# Shaping a minibinder against a clostridial acetyltransferase

The target was a GNAT family N-acetyltransferase from Clostridia, or possibly one domain of it. Its binding site combined a helical surface with neighboring loops, mixing nonpolar and charged side chains.

Target sequence: MKFKICKFDELTVMEMYEIARSRFEVFAMEQKIIQEPELDGVDKDCYQVFYMDNGRVIAYCRIVPAGIAYDNISLGRVLVLNDYRRKGLAQIMIKEALKFIKEELKEDTVVLSGQVYAKGLYESVGFKAISDVYDEVHIPHVKMKIEL

Starting sequence of the 93-residue minibinder: GDIFDSLSEEDKKIVEYALKYLMDIAEIVFEYSKKKGGDKLSALEAYKRMAEPAKELFIETMNKLDILDKDEAEEIFDYFMEEFLEELEKKYQ

The binder's second and third helices faced target helical residues between Phe8 and Met29 and a loop running from Ile33 to Leu39. All structures and binding effects described here were predicted by computation, not measured. Each step introduced mutations into the parent sequence, the best design up to that point.

## The surface around target Phe24

Step 1 combined Ile14Met + Ala18Glu + Tyr21Trp + Ile28Phe. Binder Ile14 had touched target Met29 and Lys32, and binder Ile28 target Met16. Binder Ala18 and Tyr21 both met target Phe24, with the tyrosine also hydrogen-bonding to target Glu38. For binding, the combination was predicted to be highly detrimental. No reliable pose emerged, so a misplaced charge or crowding beside target Phe24 remained only a guess.

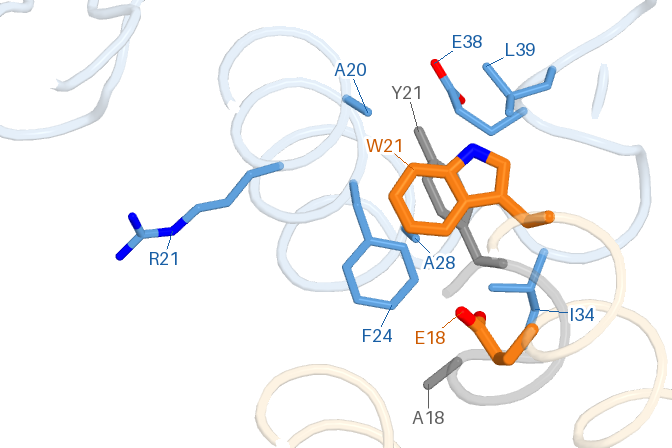
Tyr21Trp + Ala18Glu near target Phe24, Ala28 and Glu38, with old side chains gray, new ones orange and target residues blue. Dashes in these pictures mark polar contacts in a single prediction; the description keeps to bonds found in a majority of the models.

Step 2 modeled Ile14Leu + Tyr21Thr + Pro53Ala + Leu57Phe. Besides revisiting binder positions 14 and 21, it replaced a proline that grazed target Tyr17 and a leucine lying against target Arg21, Phe24 and Glu25. The set appeared to impair predicted binding severely. Binder Thr21 reached only target Phe24, without the tyrosine's hydrogen bonds, and binder Leu14 scarcely met the target. These losses may have contributed, though neither was isolated.

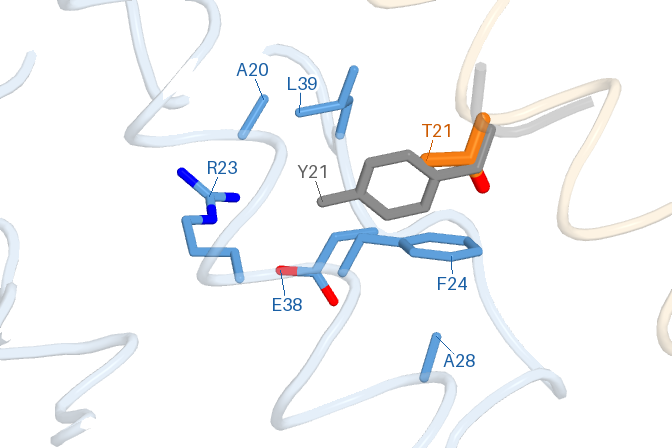
Tyr21Thr beside target Phe24, Glu38 and Leu39.

Step 3 made Leu22Phe alone, at a position without lasting target contact. Scored against the target, it showed a large loss in predicted affinity. The new ring reached target Phe24, but binder Ile14 left target Met29 and Lys32, and binder Tyr17 lost its hydrogen bond to the target Glu36 backbone. In this background, the added bulk probably displaced its neighbors.

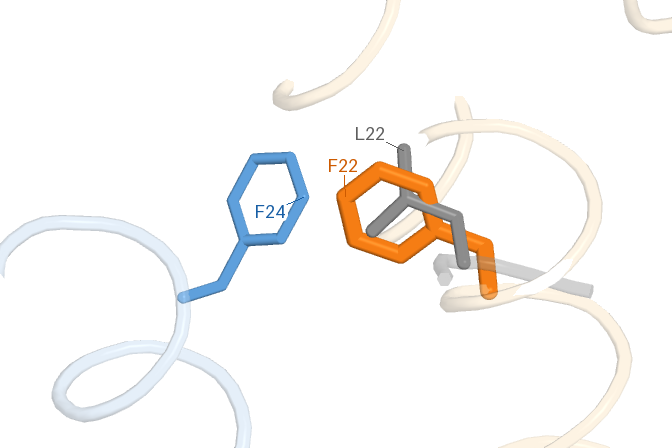
Leu22Phe next to target Phe24.

Step 4 introduced Ile14Phe + Leu22Phe + Tyr32His + Leu57Phe. The newly varied residue, binder Tyr32, had covered target Phe8, Asp9, Val13 and Met16. Modeled engagement of the target intensified, and this variant became the parent sequence.

Binder Phe14 now met target Phe24 and Ile34, while binder Phe22 only brushed target Tyr17. The histidine retained target Asp9, Met16 and a hydrogen bond to the Leu11 backbone, and binder Phe57 kept the leucine's partners. The accompanying mutations perhaps let the ring at position 22 settle somewhere less disruptive.

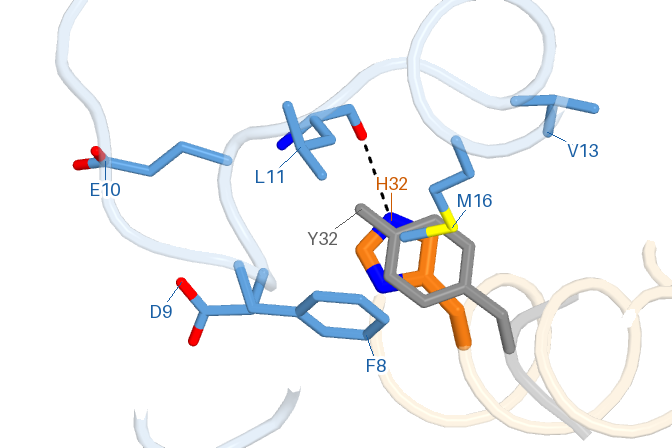
Tyr32His among target Phe8, Asp9, Leu11 and Met16.

Step 5 tried Tyr21Pro + Asp24Glu + Met50Arg + Phe57Tyr. In that order, the old residues had contacted the target around Phe24 and Glu38, faintly at Leu39, at Tyr17, and across Arg21, Phe24 and Glu25. Under these mutations, the interface was expected to become much weaker. The binder could not be placed with confidence. Proline, which interrupts helical hydrogen bonding, was one plausible cause.

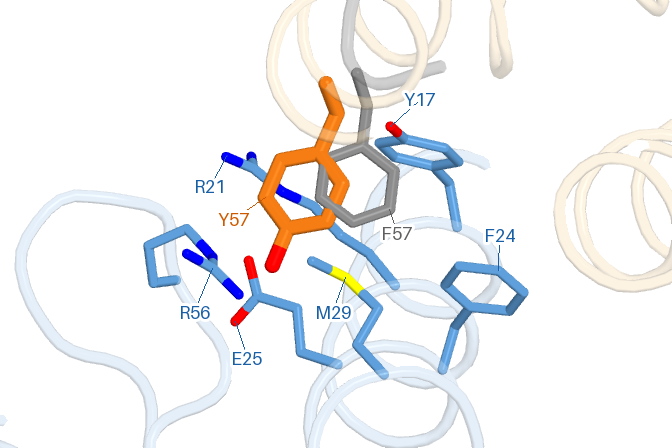
Phe57Tyr, laid onto the earlier design's pose, near target Arg21, Phe24 and Glu25.

## The target loop and the Val13 to Ala20 stretch

Step 6 made Arg49Ala, replacing an arginine that only skimmed target Met14. Predicted recognition of the target was about equal to that of the parent sequence, which was retained. Alanine made no persistent contact, suggesting that the arginine had contributed little.

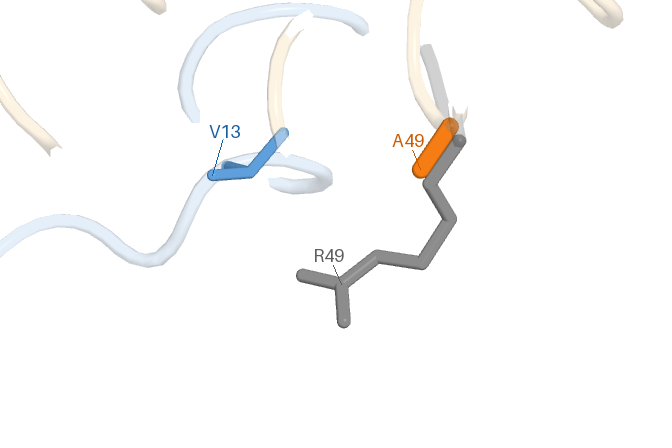
Arg49Ala near target Val13.

Step 7 brought together Lys13Asn + Tyr17Trp + Ala54Lys. The lysine had grazed target Ile34, and the alanine had touched target Tyr17. The binder's own Tyr17 had rested on target Phe24, Ala28 and Ile34, hydrogen-bonding to the loop backbone at Glu36 and Glu38. For computed binding, the trio was strongly detrimental. Tryptophan bonded to the target Ile34 backbone instead, and binder Phe14 lost target Phe24. The larger ring may have fitted poorly, as may the new lysine against target Tyr17.

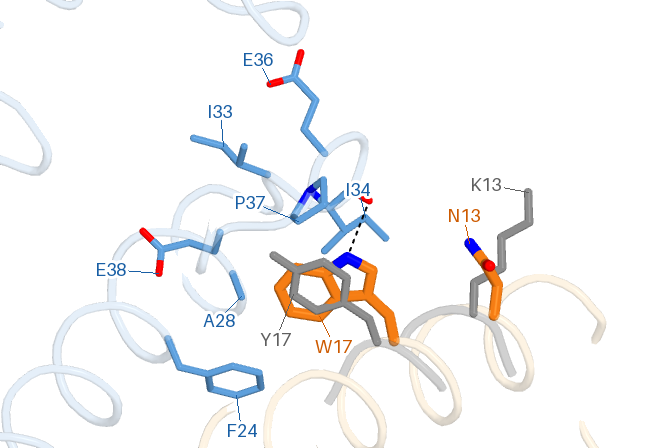
Tyr17Trp + Lys13Asn by target Phe24, Ile34, Glu36 and Glu38.

Step 8 modeled Tyr21Thr + Ile25Leu + Glu83Lys. The tyrosine had spanned target Ala20, Phe24, Glu38 and Leu39, the isoleucine had shared Ala20 and Leu39, and the glutamate had no regular target partner. The set appeared to enhance predicted binding and was carried forward.

Binder Leu25 added target Met16 and Tyr17. Although binder Thr21 touched only target Phe24, binder Tyr17 and Lys20 gained target Pro37, and binder Asp24 gained target Leu39. The smaller threonine possibly let the helix approach the loop. Since it also appeared in step 2, its value may have depended on its neighbors.

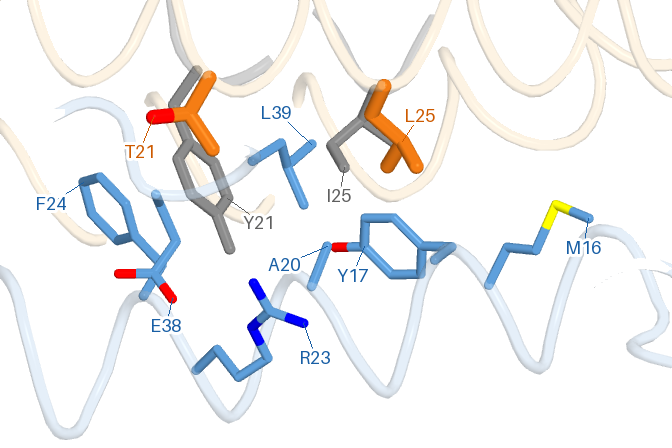
Tyr21Thr + Ile25Leu facing target Met16, Tyr17, Ala20, Phe24 and Leu39.

Step 9 tested Leu25Asn + Ala46Asn + Thr61Ile. The leucine had sat among target Met16, Tyr17, Ala20 and Leu39, the alanine loosely by target Val13, and the threonine on target Met29. The variant showed a loss in predicted affinity. Binder Asn46 and Ile61 gained contact with target Val13 and Phe24, respectively, but binder Asn25 gave up target Met16 and Tyr17. A polar amide probably suited that greasy patch poorly.

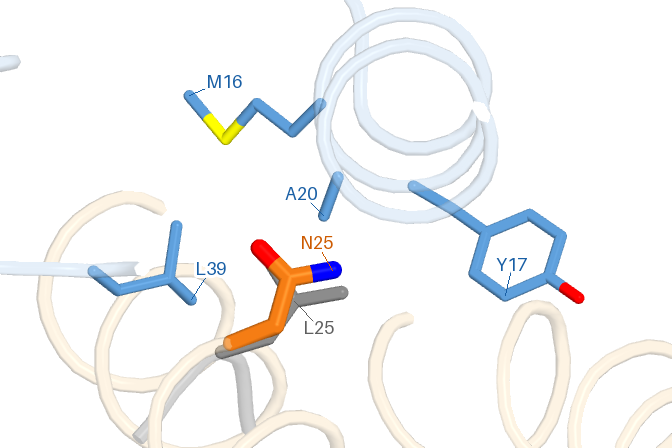
Leu25Asn amid target Met16, Tyr17, Ala20 and Leu39.

Step 10 applied Lys13Ala + Ile28Glu + Met50Ala. The lysine had brushed target Ile34, the isoleucine had met target Phe8 and Leu39, and the methionine had leaned on target Tyr17. Modeled engagement waned. Binder Glu28 exchanged nonpolar contacts for proximity to target Asp43, a likely source of repulsion. Binder Ala50 offered only a backbone hydrogen bond to target Tyr17, so lost packing there may also have mattered.

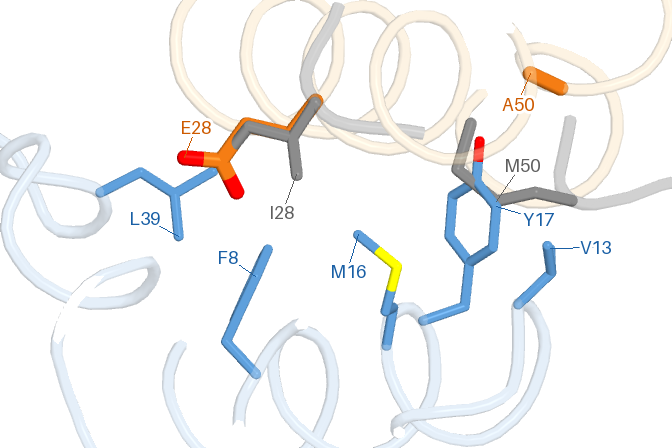
Ile28Glu + Met50Ala with target Phe8, Val13, Tyr17 and Leu39.

Step 11 made Arg49Leu, where the arginine by now rested against target Met14. The interface was predicted to become stronger, and the mutation joined the parent sequence. Leucine covered both target Val13 and Met14, binder Met50 shifted from target Tyr17 to Val13, and binder Phe22 settled against target Tyr17. Because alanine had been neutral in an earlier background, added nonpolar contact seemed a better explanation than removal of the charge.

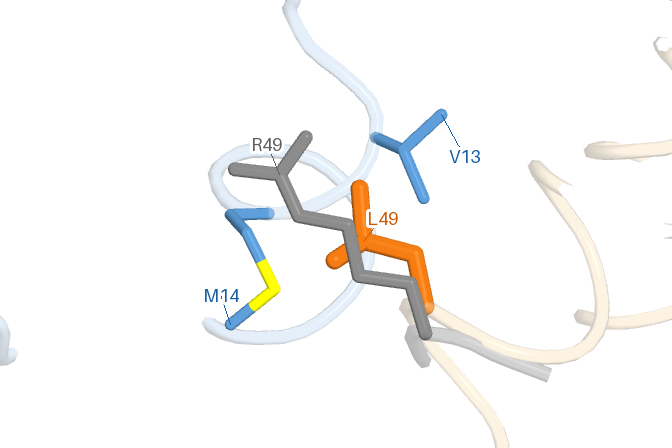
Arg49Leu alongside target Val13 and Met14.

Step 12 examined Met50Ala alone, shortening a side chain that touched target Val13. Predicted recognition was far poorer than in the parent sequence. Alanine again made a backbone hydrogen bond to target Tyr17, but the Val13 contact vanished and the binder lost packing at target Glu36 and Pro37. Methionine's length apparently helped position the binder across the site.

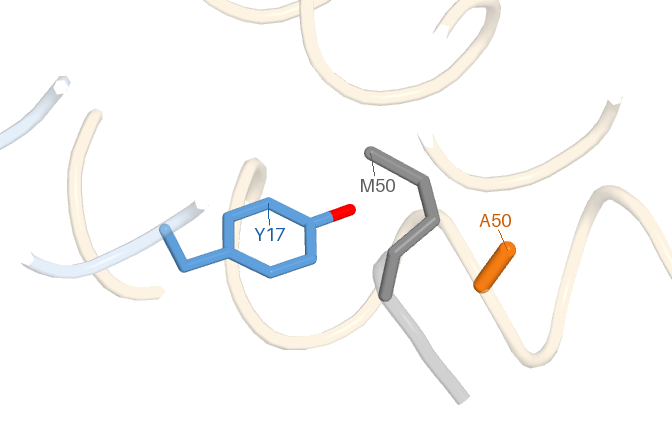
Met50Ala near target Tyr17, with the old binder laid onto the new pose.

## Across the binder's helical face and its margins

Step 13 combined Tyr17His + Ala18Met + Ala46Ser + Phe57Gln. The tyrosine had hydrogen-bonded to the target backbone at Ile33, Glu36 and Glu38. Binder Ala18 and Phe57 had flanked target Phe24, while binder Ala46 grazed target Val13. For predicted binding, the set was roughly neutral, and it was not kept. Histidine lost those bonds but still met target Phe24, Ile34 and Pro37. Binder Gln57 formed a hydrogen bond to target Tyr17, perhaps compensating.

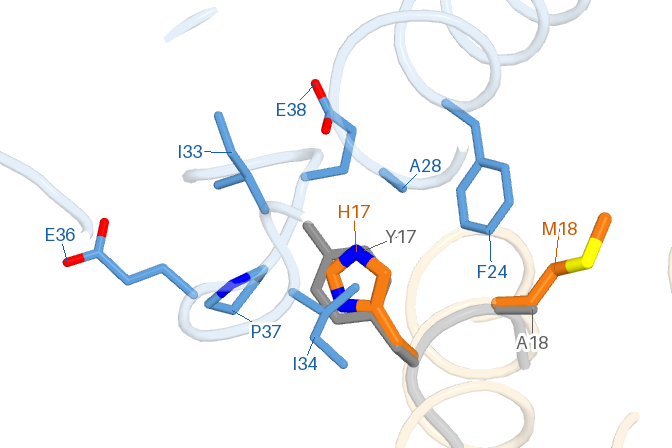
Tyr17His + Ala18Met beside target Phe24, Ile34 and Pro37.

Step 14 modeled Lys13Ile + Phe14Arg + Leu25Glu + Ile28Lys. The old residues had respectively met target Ile34 lightly, Phe24, the patch around Ala20, and Phe8 with Leu39. The set appeared to impair computed binding greatly. No trustworthy pose was obtained, but replacing nonpolar interface residues with charged ones, which are costly to bury, was a likely reason.

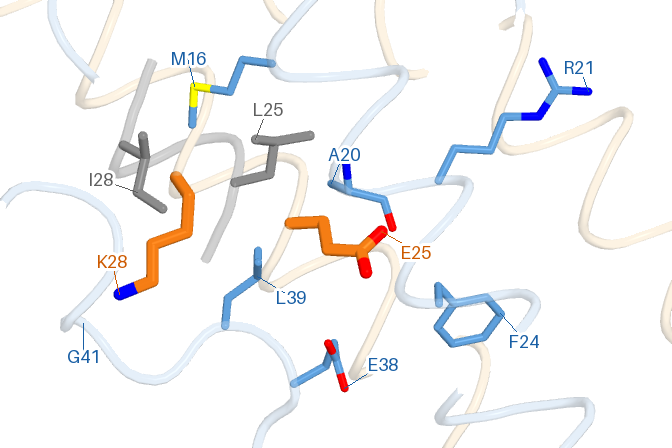
Leu25Glu + Ile28Lys with target Met16, Ala20, Phe24 and Leu39.

Step 15 introduced Ser6Ala + Ala18Gly + Met62Phe. Of these binder residues, only Ala18 had a stable partner, target Phe24. Scoring showed essentially no change in predicted affinity, and the parent sequence stayed. Glycine hardly reached that ring, and binder Phe14 moved from it to target Ala28 and Ile34. The alanine's methyl group seemed dispensable in this setting.

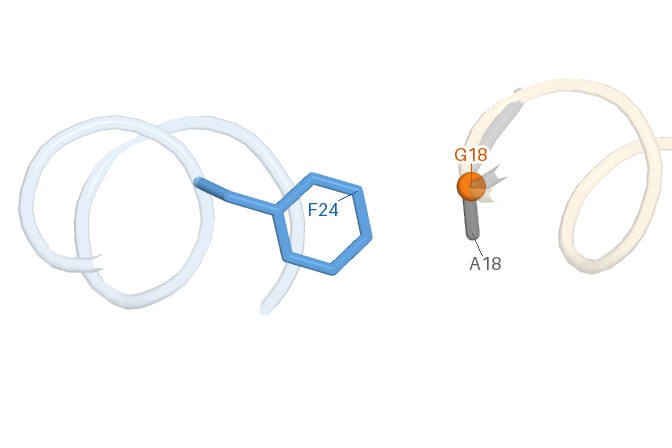
Ala18Gly opposite target Phe24.

Step 16 tried Tyr17Ile + Leu49Ile + Met50Leu + Pro53Phe. The tyrosine had bonded to the target loop, while the others together covered target Val13, Met14 and Tyr17. Computed engagement waned. Binder Ile17 lost the hydrogen bonds and target Phe24, and binder Ile49 made no lasting contact. Binder Leu50 turned to target Tyr17, while binder Phe53 kept the proline's partners. Either isoleucine could have contributed to the decline.

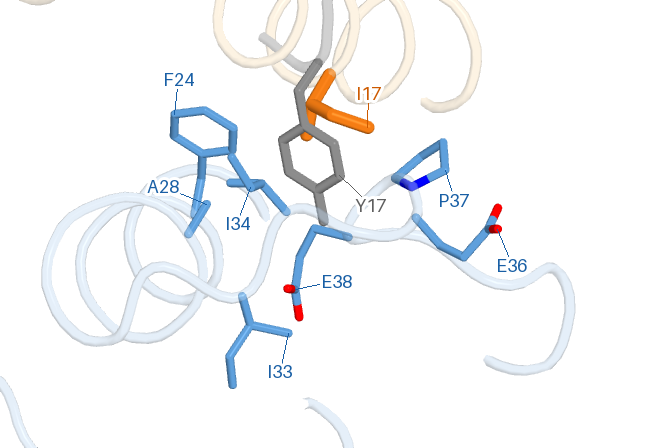
Tyr17Ile by target Phe24, Ile34, Glu36 and Pro37.

Step 17 applied Tyr47Phe + Met62Phe + Glu86Lys, all at positions without consistent target contact. The interface was expected to become weaker. None of the replacements engaged the target steadily either, and the contact shifts elsewhere did not clearly explain the result.

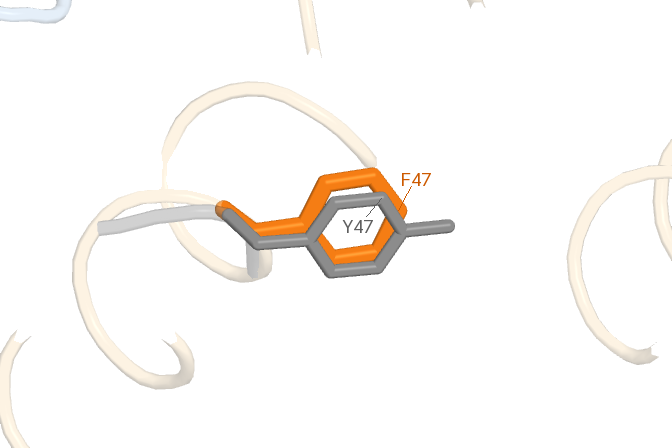
Tyr47Phe, with no target residue close enough to be drawn.

Step 18 made Leu25Met, replacing the leucine among target Met16, Tyr17, Ala20 and Leu39. Predicted recognition was poorer than in the parent sequence. Methionine kept only target Tyr17 and Ala20, suggesting that shape mattered here as well as hydrophobicity.

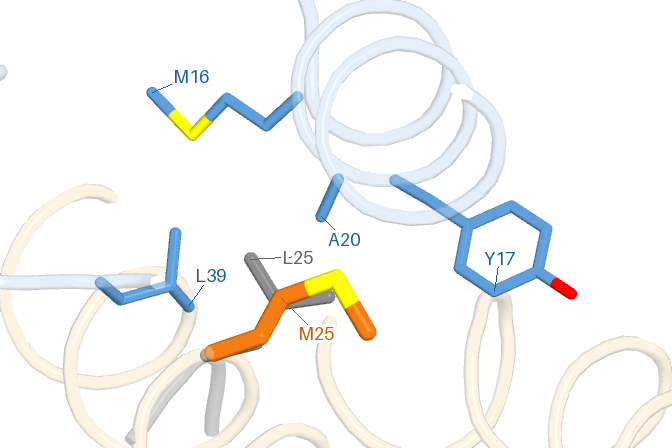
Leu25Met among target Met16, Tyr17, Ala20 and Leu39.

## The interface as a whole

The best design came from step 11 and carried Ile14Phe + Tyr21Thr + Leu22Phe + Ile25Leu + Tyr32His + Arg49Leu + Leu57Phe + Glu83Lys. Its predicted binding was far better than that of the starting design, and its interface was modeled with confidence.

Final sequence: GDIFDSLSEEDKKFVEYALKTFMDLAEIVFEHSKKKGGDKLSALEAYKLMAEPAKEFFIETMNKLDILDKDEAEEIFDYFMEKFLEELEKKYQ

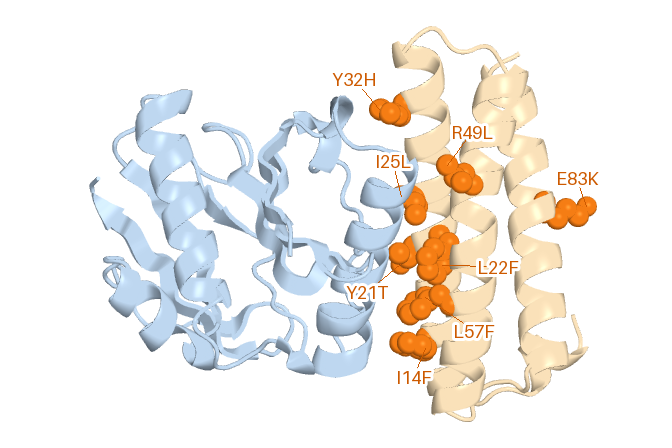
The whole final complex, with the target pale blue, the binder pale orange and side chains that differ from the start as orange spheres.

The predictions favored a binder with closely fitted nonpolar side chains along the target's helical surface. Single mutations gave the clearest evidence: binder Leu25 against target Met16, Tyr17, Ala20 and Leu39, binder Leu49 over target Val13 and Met14, and the long binder Met50 beside target Val13.

Combined mutations gave more tentative support to binder Phe14, Thr21 and Phe57 around target Phe24, a nonpolar binder Ile28 by target Phe8, and binder His32 by target Asp9. Binder Tyr17 supplied an aromatic ring and hydrogen bonds at the target loop, although histidine there was tolerated in a set that also placed glutamine at position 57.

The predictions disfavored alanine at binder position 50, methionine at 25, and phenylalanine at 22 without accompanying mutations. Less directly, they argued against charges at binder positions 14, 18, 25 and 28, a polar amide at 25, tryptophan or isoleucine at 17, and proline at 21.